# Shaping a minibinder for a UmuC domain-containing protein

This site on a UmuC domain-containing protein from malvids poses a problem of mixed chemistry: nonpolar side chains lie among charged ones, across strands, helices and loops. A binder has to cover greasy surface while repaying any polar group it cuts off from water.

Target sequence: MPGFIACKLCPELIFVPTDFKKYNYYSDLTRKVFRNYDPNFMAASLDEAYLDITEVCRERGITSAEIAEELRSRVYEETGLTCSAGVAANRLLAKVLLDVS

Starting 90-residue minibinder: ESYIYIRLSDDDDDDDDNVYPSSFTALVELSDGTILSMKIRTSDLITIGSDDDNEVSALFRRDGKWYLLTAREDDGKVSATIREIPFSQQ

The predicted pose of the binder on its target:
Amino acid sequence: MPGFIACKLCPELIFVPTDFKKYNYYSDLTRKVFRNYDPNFMAASLDEAYLDITEVCRERGITSAEIAEELRSRVYEETGLTCSAGVAANRLLAKVLLDVS
Amino acid sequence: ESYIYIRLSDDDDDDDDNVYPSSFTALVELSDGTILSMKIRTSDLITIGSDDDNEVSALFRRDGKWYLLTAREDDGKVSATIREIPFSQQ
Repeated sequence: MPGFIACKLCPELIFVPTDFKKYNYYSDLTRKVFRNYDPNFMAASLDEAYLDITEVCRERGITSAEIAEELRSRVYEETGLTCSAGVAANRLLAKVLLDVS
Repeated sequence: ESYIYIRLSDDDDDDDDNVYPSSFTALVELSDGTILSMKIRTSDLITIGSDDDNEVSALFRRDGKWYLLTAREDDGKVSATIREIPFSQQ
């Protein structure tokens, strides 16, 4: 009875454990992709990250937009999930530019 | 320096402005307090930075006037303002 009542009164609690397992799985897959671009990337949450791609852009001789497109494609290939990306010379600015558009 | 902020989505919004936005539209406060909507190219922003990961400032120029973008993040929430700088127009 107590567990049934808790599930009925708190349906989000049941979804939260299931959603965490799903997000953890996809987060692990995407983090393997991220390390190819910035081995010290910053995971802001299970579904958000900041990457410093200065060195990869320099090493490959391509633009940050081209790296971002490749990164999004590889994430899709590995997870089947799409992602949004902002690109800028500063971490917070990259997020700001994505959020305001 | 070049950074990417990336966010996973259950749904690709298929809005072409949400992928490496080359421009964005924002409300801009002019020096007289008037608020206008402006489309701003991201390549026109000149980051002037801050010493702090929670704040950023950038400049851009349009029609002979300068504008200052300031942005702040508090608990994952971003707020930003764009205001005219009264340099050569004063």

Every structure and binding outcome here comes from computation, not experiment. Each mutant is built on the best design so far, called the baseline, and compared with it. Mutations always refer to the binder.

## Mutant 1

Problem: The starting design has no reliably predicted binding position. What happens with Y3F and L8E in its first strand, plus D53F in a loop?

Solution: The modelled interaction gets weaker, and the starting design remains the baseline. The mutations remove a hydroxyl, add a strand charge and make an acidic loop position aromatic. Neither design docks convincingly, so contacts cannot explain the difference.

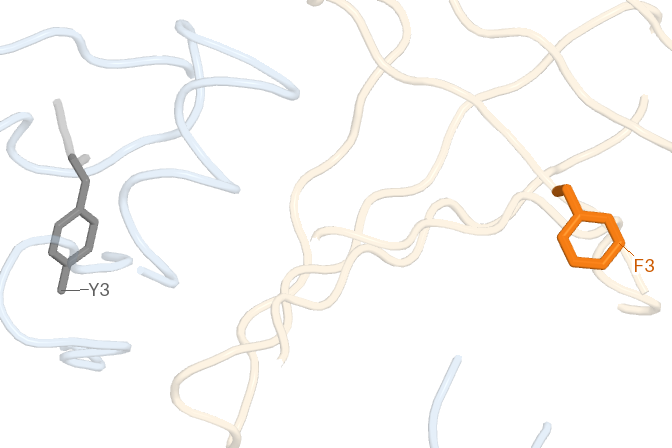
Y3F, with the old binder laid onto the new pose; close-ups show old side chains in gray, new ones in orange and target residues in blue, though none is near enough to draw here. Dashes in these pictures mark polar contacts in a single prediction; some don't hold up in repeat predictions, and the text doesn't count them.

## Mutant 2

Problem: How does the design respond to L8P in strand 1, D12A in a loop and A26T in strand 3?

Solution: The modelled interaction gets stronger, making this the baseline. A definite binding position emerges, with binder P8 against target D47, while A12 and T26 make no lasting contact. Proline's rigidity or the removal of a charge from an acidic loop may help, but neither is tested alone.

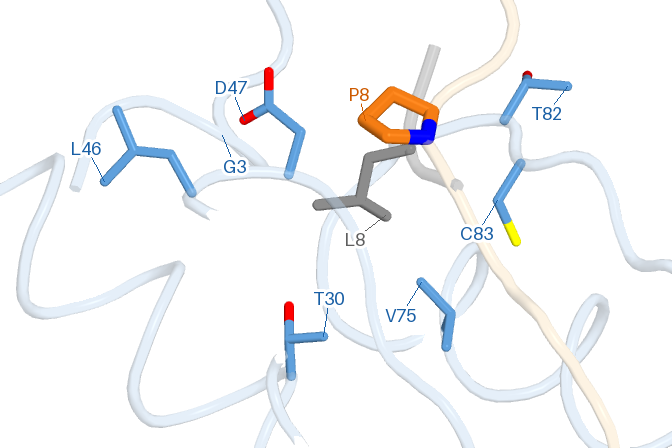
L8P, with target residues including T30, L46 and D47.

## Mutant 3

Problem: What follows from Y3F in strand 1 together with the loop mutation N18Q?

Solution: A stronger modelled interaction carries both mutations forward. Either ring at binder position 3 rests against target D52, A89, N90 and R91, with a backbone hydrogen bond to A88. Binder Q18 grazes target S84, where N18 grazed both S84 and L98. These nearly identical contacts do not explain the gain.

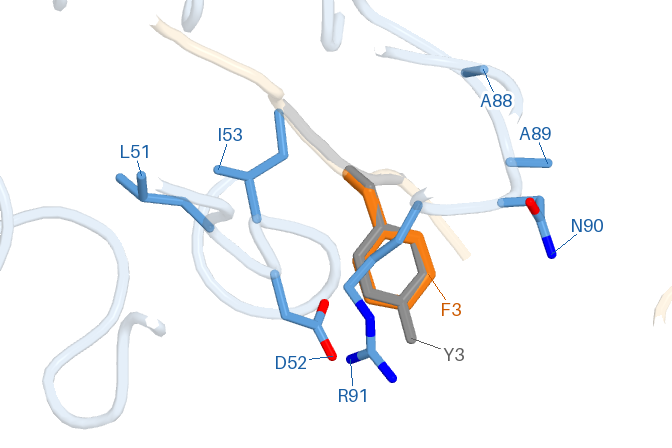
Y3F, with target residues including D52 and A88 to R91.

## Mutant 4

Problem: How does strand 1 cope with I4V, Y5H and R7Q?

Solution: The modelled interaction gets much weaker, so the baseline stands. In that baseline, binder I4 contacts target I53, I67, A68 and L71. Y5 lies against target E48, Y50, A94, K95 and L98, and R7 forms a salt bridge with target D99. The mutant has no reliable placement, perhaps because it puts a polar ring into a partly greasy site while removing that bridge's positive charge.

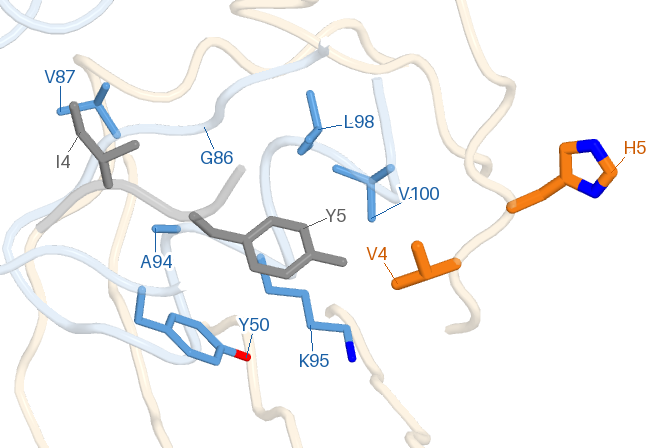
Y5H and I4V laid onto the earlier design's pose, with target residues including Y50, V87 and L98.

## Mutant 5

Problem: What is the effect of F3N, F24Y and A71F, each on a different strand?

Solution: The modelled interaction weakens sharply, and the mutant is dropped. No dependable complex remains. Asparagine cannot match the broad surface that binder F3 offers around target A89 to R91. F24Y adds a hydroxyl near target L97, V100 and S101, while A71F adds bulk where alanine already meets target V96. Any of these could be responsible.

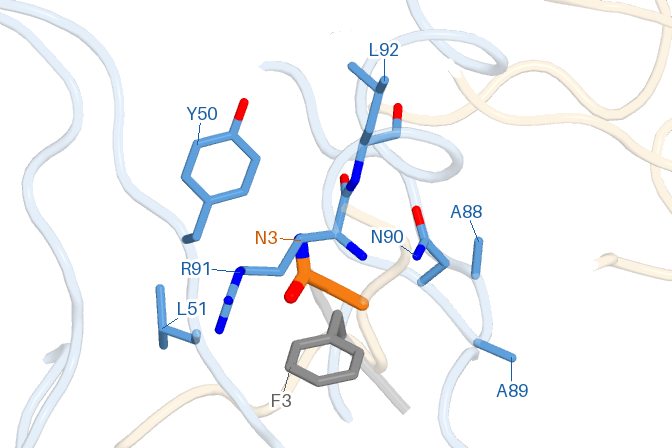
F3N laid onto the earlier design's pose, with target residues including A88 to R91.

## Mutant 6

Problem: Where do E1Q, I6V, F24L and L45A take the design?

Solution: They give a much weaker modelled interaction and are not kept. Binder E1 only skims the target, but I6 sits among target F34, A49, L71 and C83, and both F24 and L45 touch target L97. Shrinking three nonpolar side chains together plausibly leaves gaps, which could explain why the binder no longer settles in place.

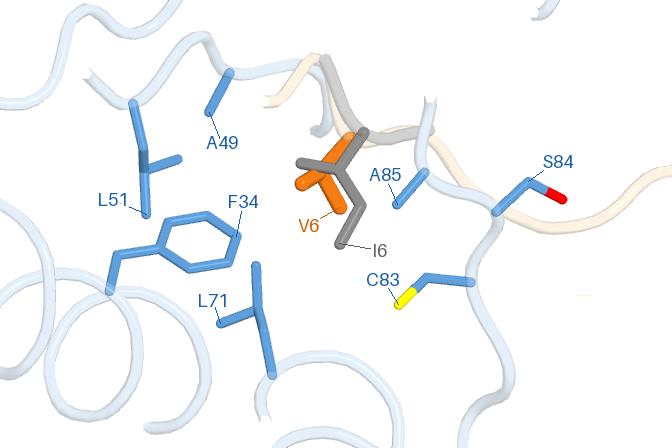
I6V, with target residues including F34, A49, L71 and C83.

## Mutant 7

Problem: What comes of I4V and Y5E in strand 1, with A80V in strand 8?

Solution: The baseline stays, because the modelled interaction gets far weaker. The mutant's position is uncertain. Y5E would put a negative charge beside target E48 and nonpolar L98, making it a reasonable suspect. However, I4V also trims a contacting side chain, and A80V enlarges one that brushes target V96 and V100.

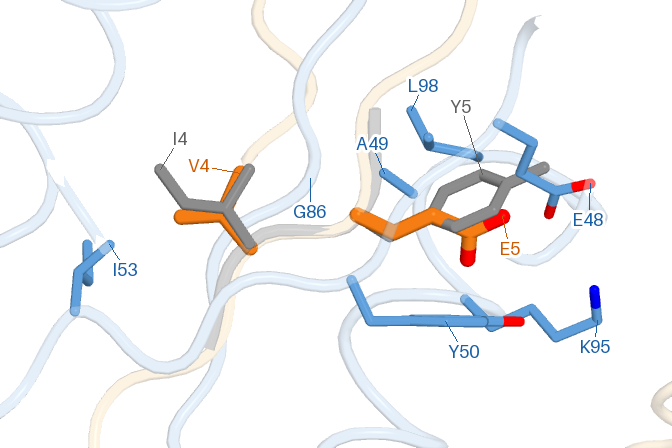
Y5E and I4V, with target residues including E48, Y50, I53 and L98.

## Mutant 8

Problem: How does V19R in strand 2 fare alongside the loop mutations T42L and L45Y?

Solution: The modelled interaction becomes far weaker, and all three are discarded. Binder V19 lies against target R72, so arginine there could bring like charges together. T42 and L45 both touch target L97, where larger replacements may crowd each other. With no trustworthy structure for the mutant, both explanations are inferences.

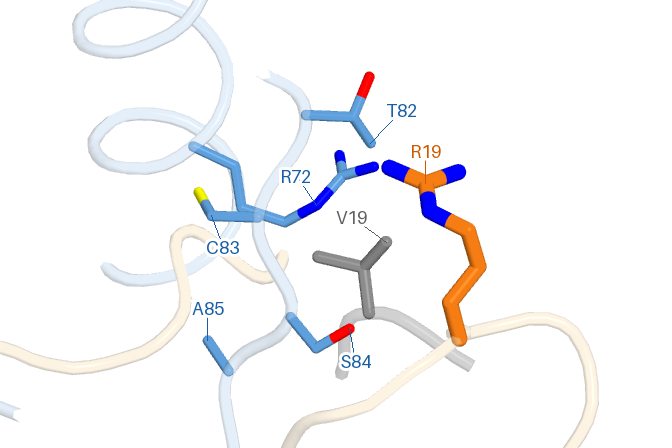
V19R laid onto the earlier design's pose, with target residues including R72 and S84.

## Mutant 9

Problem: What results from P8L in strand 1, D17N in a loop, P21R in strand 2 and V78A in strand 8?

Solution: The modelled interaction gets much stronger, and this becomes the baseline. Binder L8 adds contact with target T30 and a backbone hydrogen bond to D47. R21, replacing a proline that made only glancing contacts, bonds backbone to backbone with target A85 and V87. It also touches L97 and L98 and hydrogen-bonds to L97's backbone. Proline lacks a backbone NH, so replacing it plausibly lets both strands pair more fully.

Binder N17 now skims target R72 and T82 to S84, and A78 gains a hydrogen bond from its backbone to target D99. Elsewhere, binder T42 gains a bond to the backbone of target V87, while S9 gives up some contacts with target T82 and C83. The credit belongs to the set.

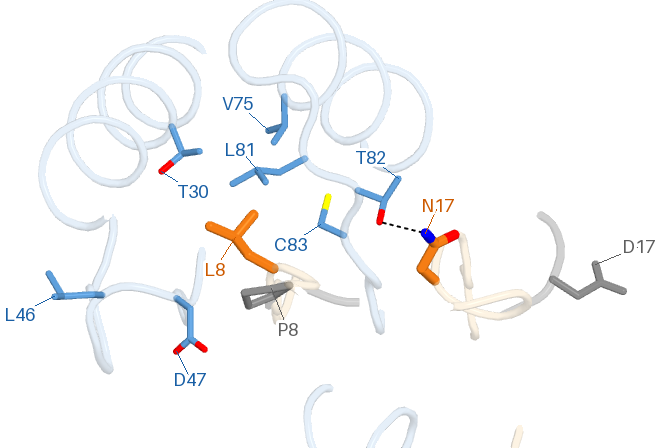
P8L and D17N, with target residues including T30, D47, T82 and C83.

## Mutant 10

Problem: What do S2P in strand 1 and E55N in strand 6 do?

Solution: The modelled interaction is essentially unchanged, so the baseline is retained. Binder P2 keeps the backbone bond with target I53 but trades a hydrogen bond to T54 for simple contact. New contacts from binder E1 to target S64 and A88 may compensate. Position 55 only brushes target L92 either way.

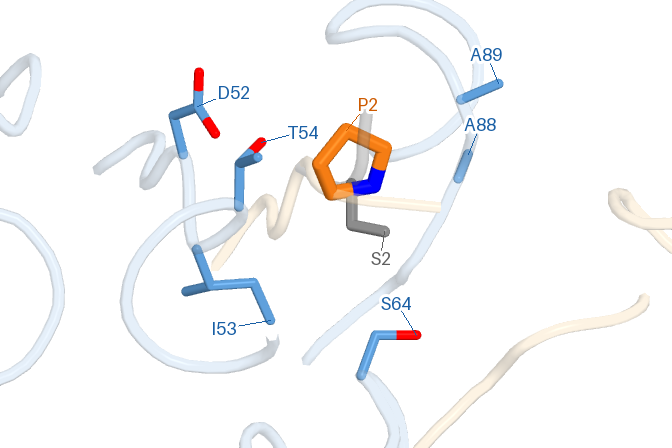
S2P, with target residues including I53, T54 and S64.

## Mutant 11

Problem: How does the design take V56L in strand 6 and K77R in strand 8?

Solution: The modelled interaction holds about level, and neither mutation is adopted. Binder L56 keeps contact with target N90 and L93 but loses L92. R77 preserves lysine's charge and its marginal contact with target D99. Both swaps conserve the chemistry, which fits the outcome.

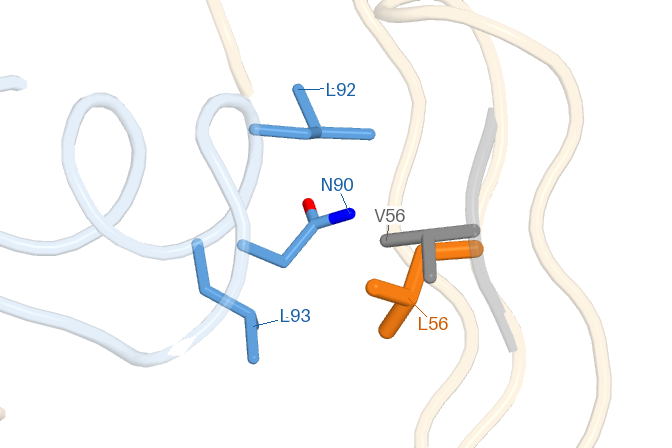
V56L, with target N90, L92 and L93.

## Mutant 12

Problem: What happens when Y5W, S9T, V56F and A78W are combined?

Solution: A far weaker modelled interaction leaves the baseline in place. Every replacement is larger than the original, and no credible docking survives. Binder Y5 is already surrounded, V56 meets target N90, L92 and L93, and A78 sits against target K95, V96 and D99. Crowding is a likely cause, possibly also disturbing the backbone bond between binder S9 and target T82.

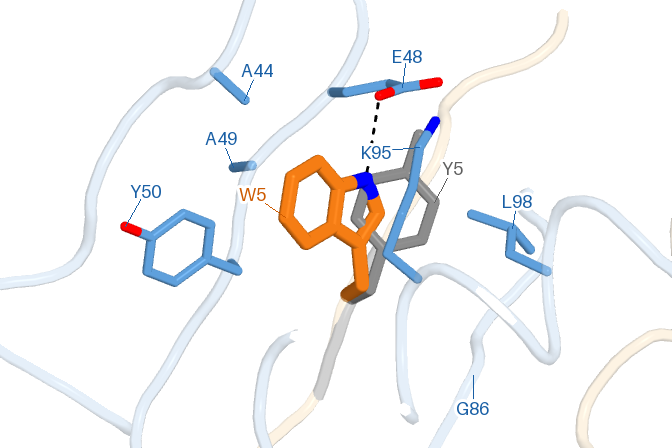
Y5W, with target residues including E48, Y50, K95 and L98.

## Mutant 13

Problem: What is the outcome of S2N in strand 1 with E73A in strand 7?

Solution: The modelled interaction gets weaker, and the baseline is kept. Binder N2 retains its backbone bonds to target I53 and T54 and adds contact with S64. E73A removes a salt bridge with target K95, leaving only a faint touch on L92. That lost charge pair is the likelier cause, even though binder D53 gains a bridge with target R91.

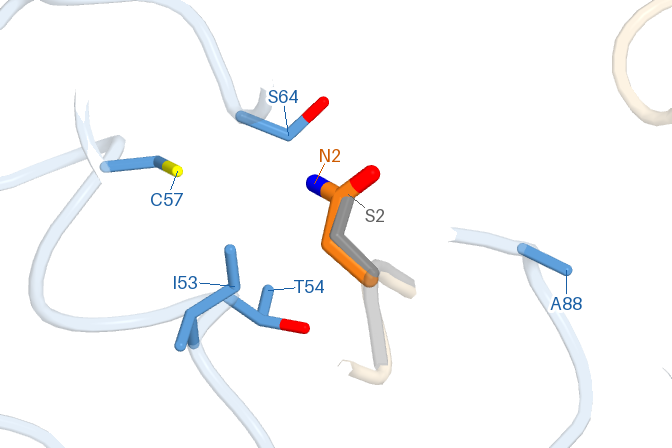
S2N, with target residues including I53, T54 and S64.

## Mutant 14

Problem: How do Y5M in strand 1, S9G in the following loop and V56L in strand 6 work together?

Solution: They weaken the modelled interaction and are set aside. Binder M5 touches the same residues as tyrosine, without the hydrogen bond to target E48. G9 keeps its backbone bond to target T82, and L56 again loses target L92. Elsewhere, binder R21 loses target L98, R7 comes near the like-charged target K95, and E73's salt bridge with K95 breaks. The broken bridge echoes mutant 13 and may matter, but no cause is isolated.

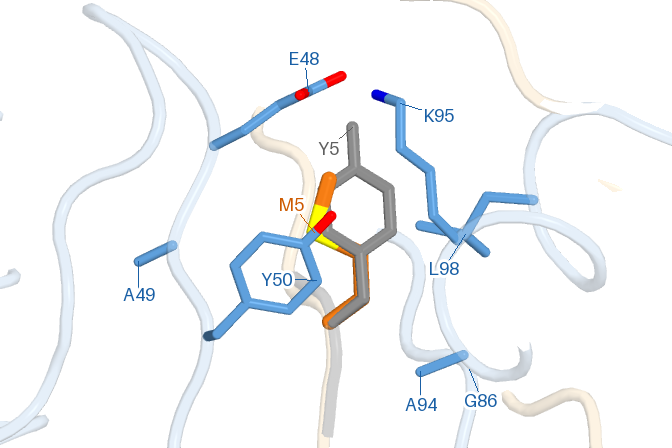
Y5M, with target residues including E48, Y50, K95 and L98.

## Mutant 15

Problem: What follows from R7E, Q18E, Y20F and A78K?

Solution: The modelled interaction is much weaker, and the baseline does not change. The mutant cannot be placed with confidence. R7E turns the partner of target D99 into a like charge, also close to target E48, so repulsion is plausible. A78K adds bulk and positive charge beside target K95. Q18E adds a charge near target R72 and T82, and Y20F strips a hydroxyl from the ring touching target A65, A68 and V87. Their separate effects are unknown.

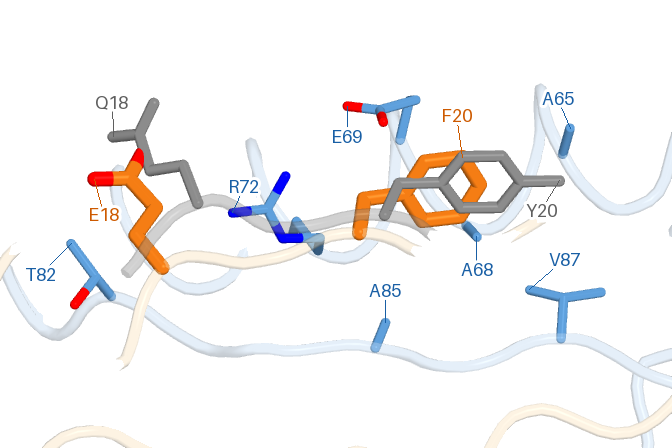
Y20F and Q18E, with target residues including A65, A68, R72, T82 and V87.

## Mutant 16

Problem: How does the design respond to S2L and I4A in strand 1, plus Q18N in a loop?

Solution: The modelled interaction strengthens, giving a new baseline. Binder L2 and A4 keep their backbone bonds to target I53, T54 and L51, although A4 no longer reaches A68 or V87. Binder N18 adds a hydrogen bond to target R72, and both its backbone and that of V19 now bond to target S84. These polar links may outweigh the lost packing. Position 4 evidently need not be large here, which cautions against blaming I4V for mutants 4 and 7.

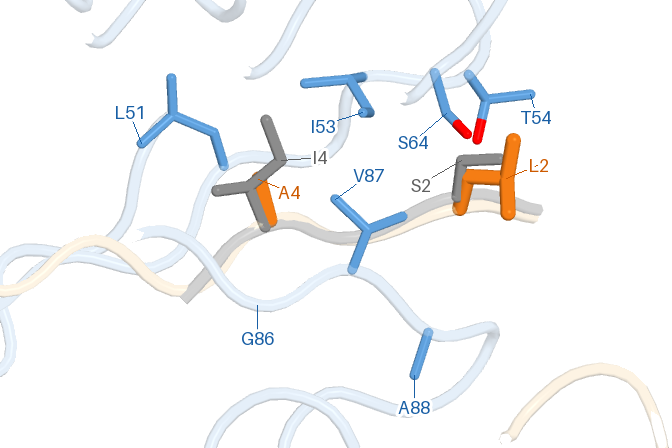
I4A and S2L, with target residues including L51, I53, T54 and V87.

## Mutant 17

Problem: What do Y5W and R7Q in strand 1 do when joined by L45D in a loop?

Solution: The modelled interaction weakens greatly, and the mutant is rejected. Its binding position is unresolved. Tryptophan may overfill the space between target Y50 and L98, glutamine cannot form R7's salt bridge with target D99, and aspartate puts a charge against nonpolar target L93. Y5W and R7Q have each appeared in another much weaker mutant, but never alone.

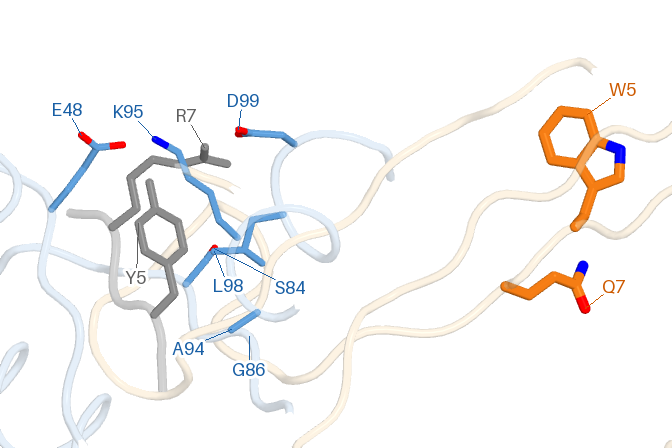
Y5W and R7Q laid onto the earlier design's pose, with target residues including E48, K95, L98 and D99.

## Mutant 18

Problem: What comes of F3Y and Y5L in strand 1, with S9G in the following loop?

Solution: The modelled interaction gets stronger, and the mutant becomes the baseline. Binder Y3 makes the same contacts as phenylalanine. L5 keeps tyrosine's neighbours and its backbone bond to target G86, so the lost hydrogen bond to E48 appears dispensable. G9 still bonds to target T82, and binder D11 now does too, perhaps helped by glycine's flexibility.

As in mutant 14, which also carries S9G, binder R7 approaches target K95 and R21 loses target L98. This time, however, the salt bridge between binder E73 and target K95 survives.

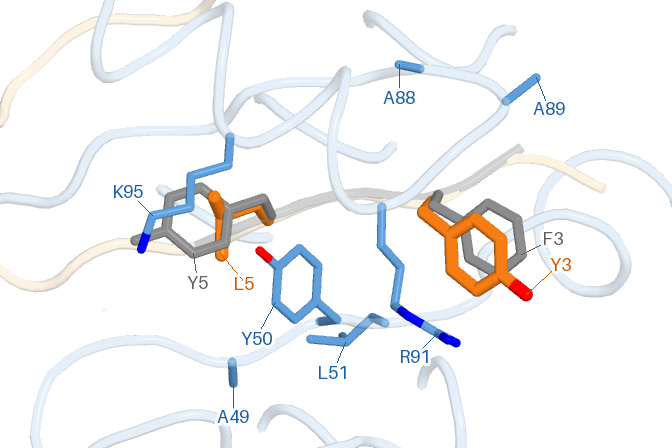
Y5L and F3Y, with target residues including Y50, A89, R91 and K95.

## The resulting design

Mutant 18 is the best design overall, with a confidently predicted interface and a far stronger modelled interaction than the start.

Final sequence: ELYALIRLGDDADDDDNNVYRSSFTTLVELSDGTILSMKIRTSDLITIGSDDDNEVSALFRRDGKWYLLTAREDDGKASATIREIPFSQQ

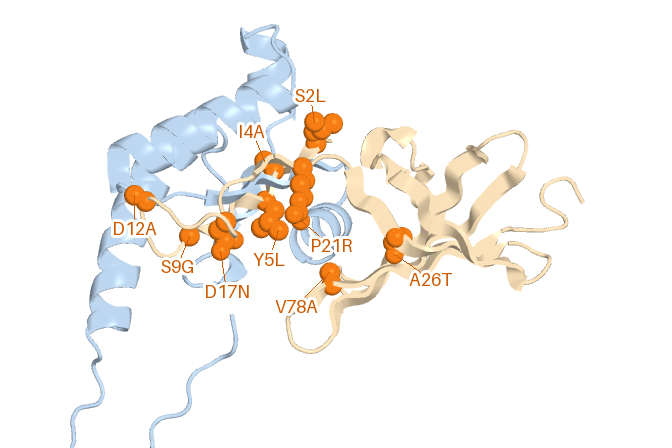
The final complex, with the target pale blue, the binder pale orange and side chains that differ from the start as orange spheres.

## What this target wants

The predictions favor extensive backbone pairing. Binder positions 2, 4, 6 and 8 bond with target I53, L51, A49 and D47, while positions 3, 5, 7 and 9 bond with target A88, G86, S84 and T82. Binder positions 17 to 21 form a second run along target T82 to V87. The best design has no proline at 8 or 21, leaving those backbone NH groups available.

Among binder side chains, the predictions favor an aromatic ring at 3, leucine or tyrosine at 5, and isoleucine at 6 facing target F34 and L71. Alanine suffices at 4, and asparagine at 18 can hydrogen-bond to target R72. Binder F24, L45, V56, A71 and a small A78 cover the target helix around L92 to L97. Two charges seem worth preserving: binder R7 opposite target E48 and D99, and binder E73 opposite target K95.

The predictions disfavor mutants with histidine, glutamate or tryptophan at 5, no positive charge at 7, bulky residues at 71 or 78, or several nonpolar contacts trimmed at once. Because every mutant combines mutations, these preferences are inferred from patterns and remain untested one position at a time.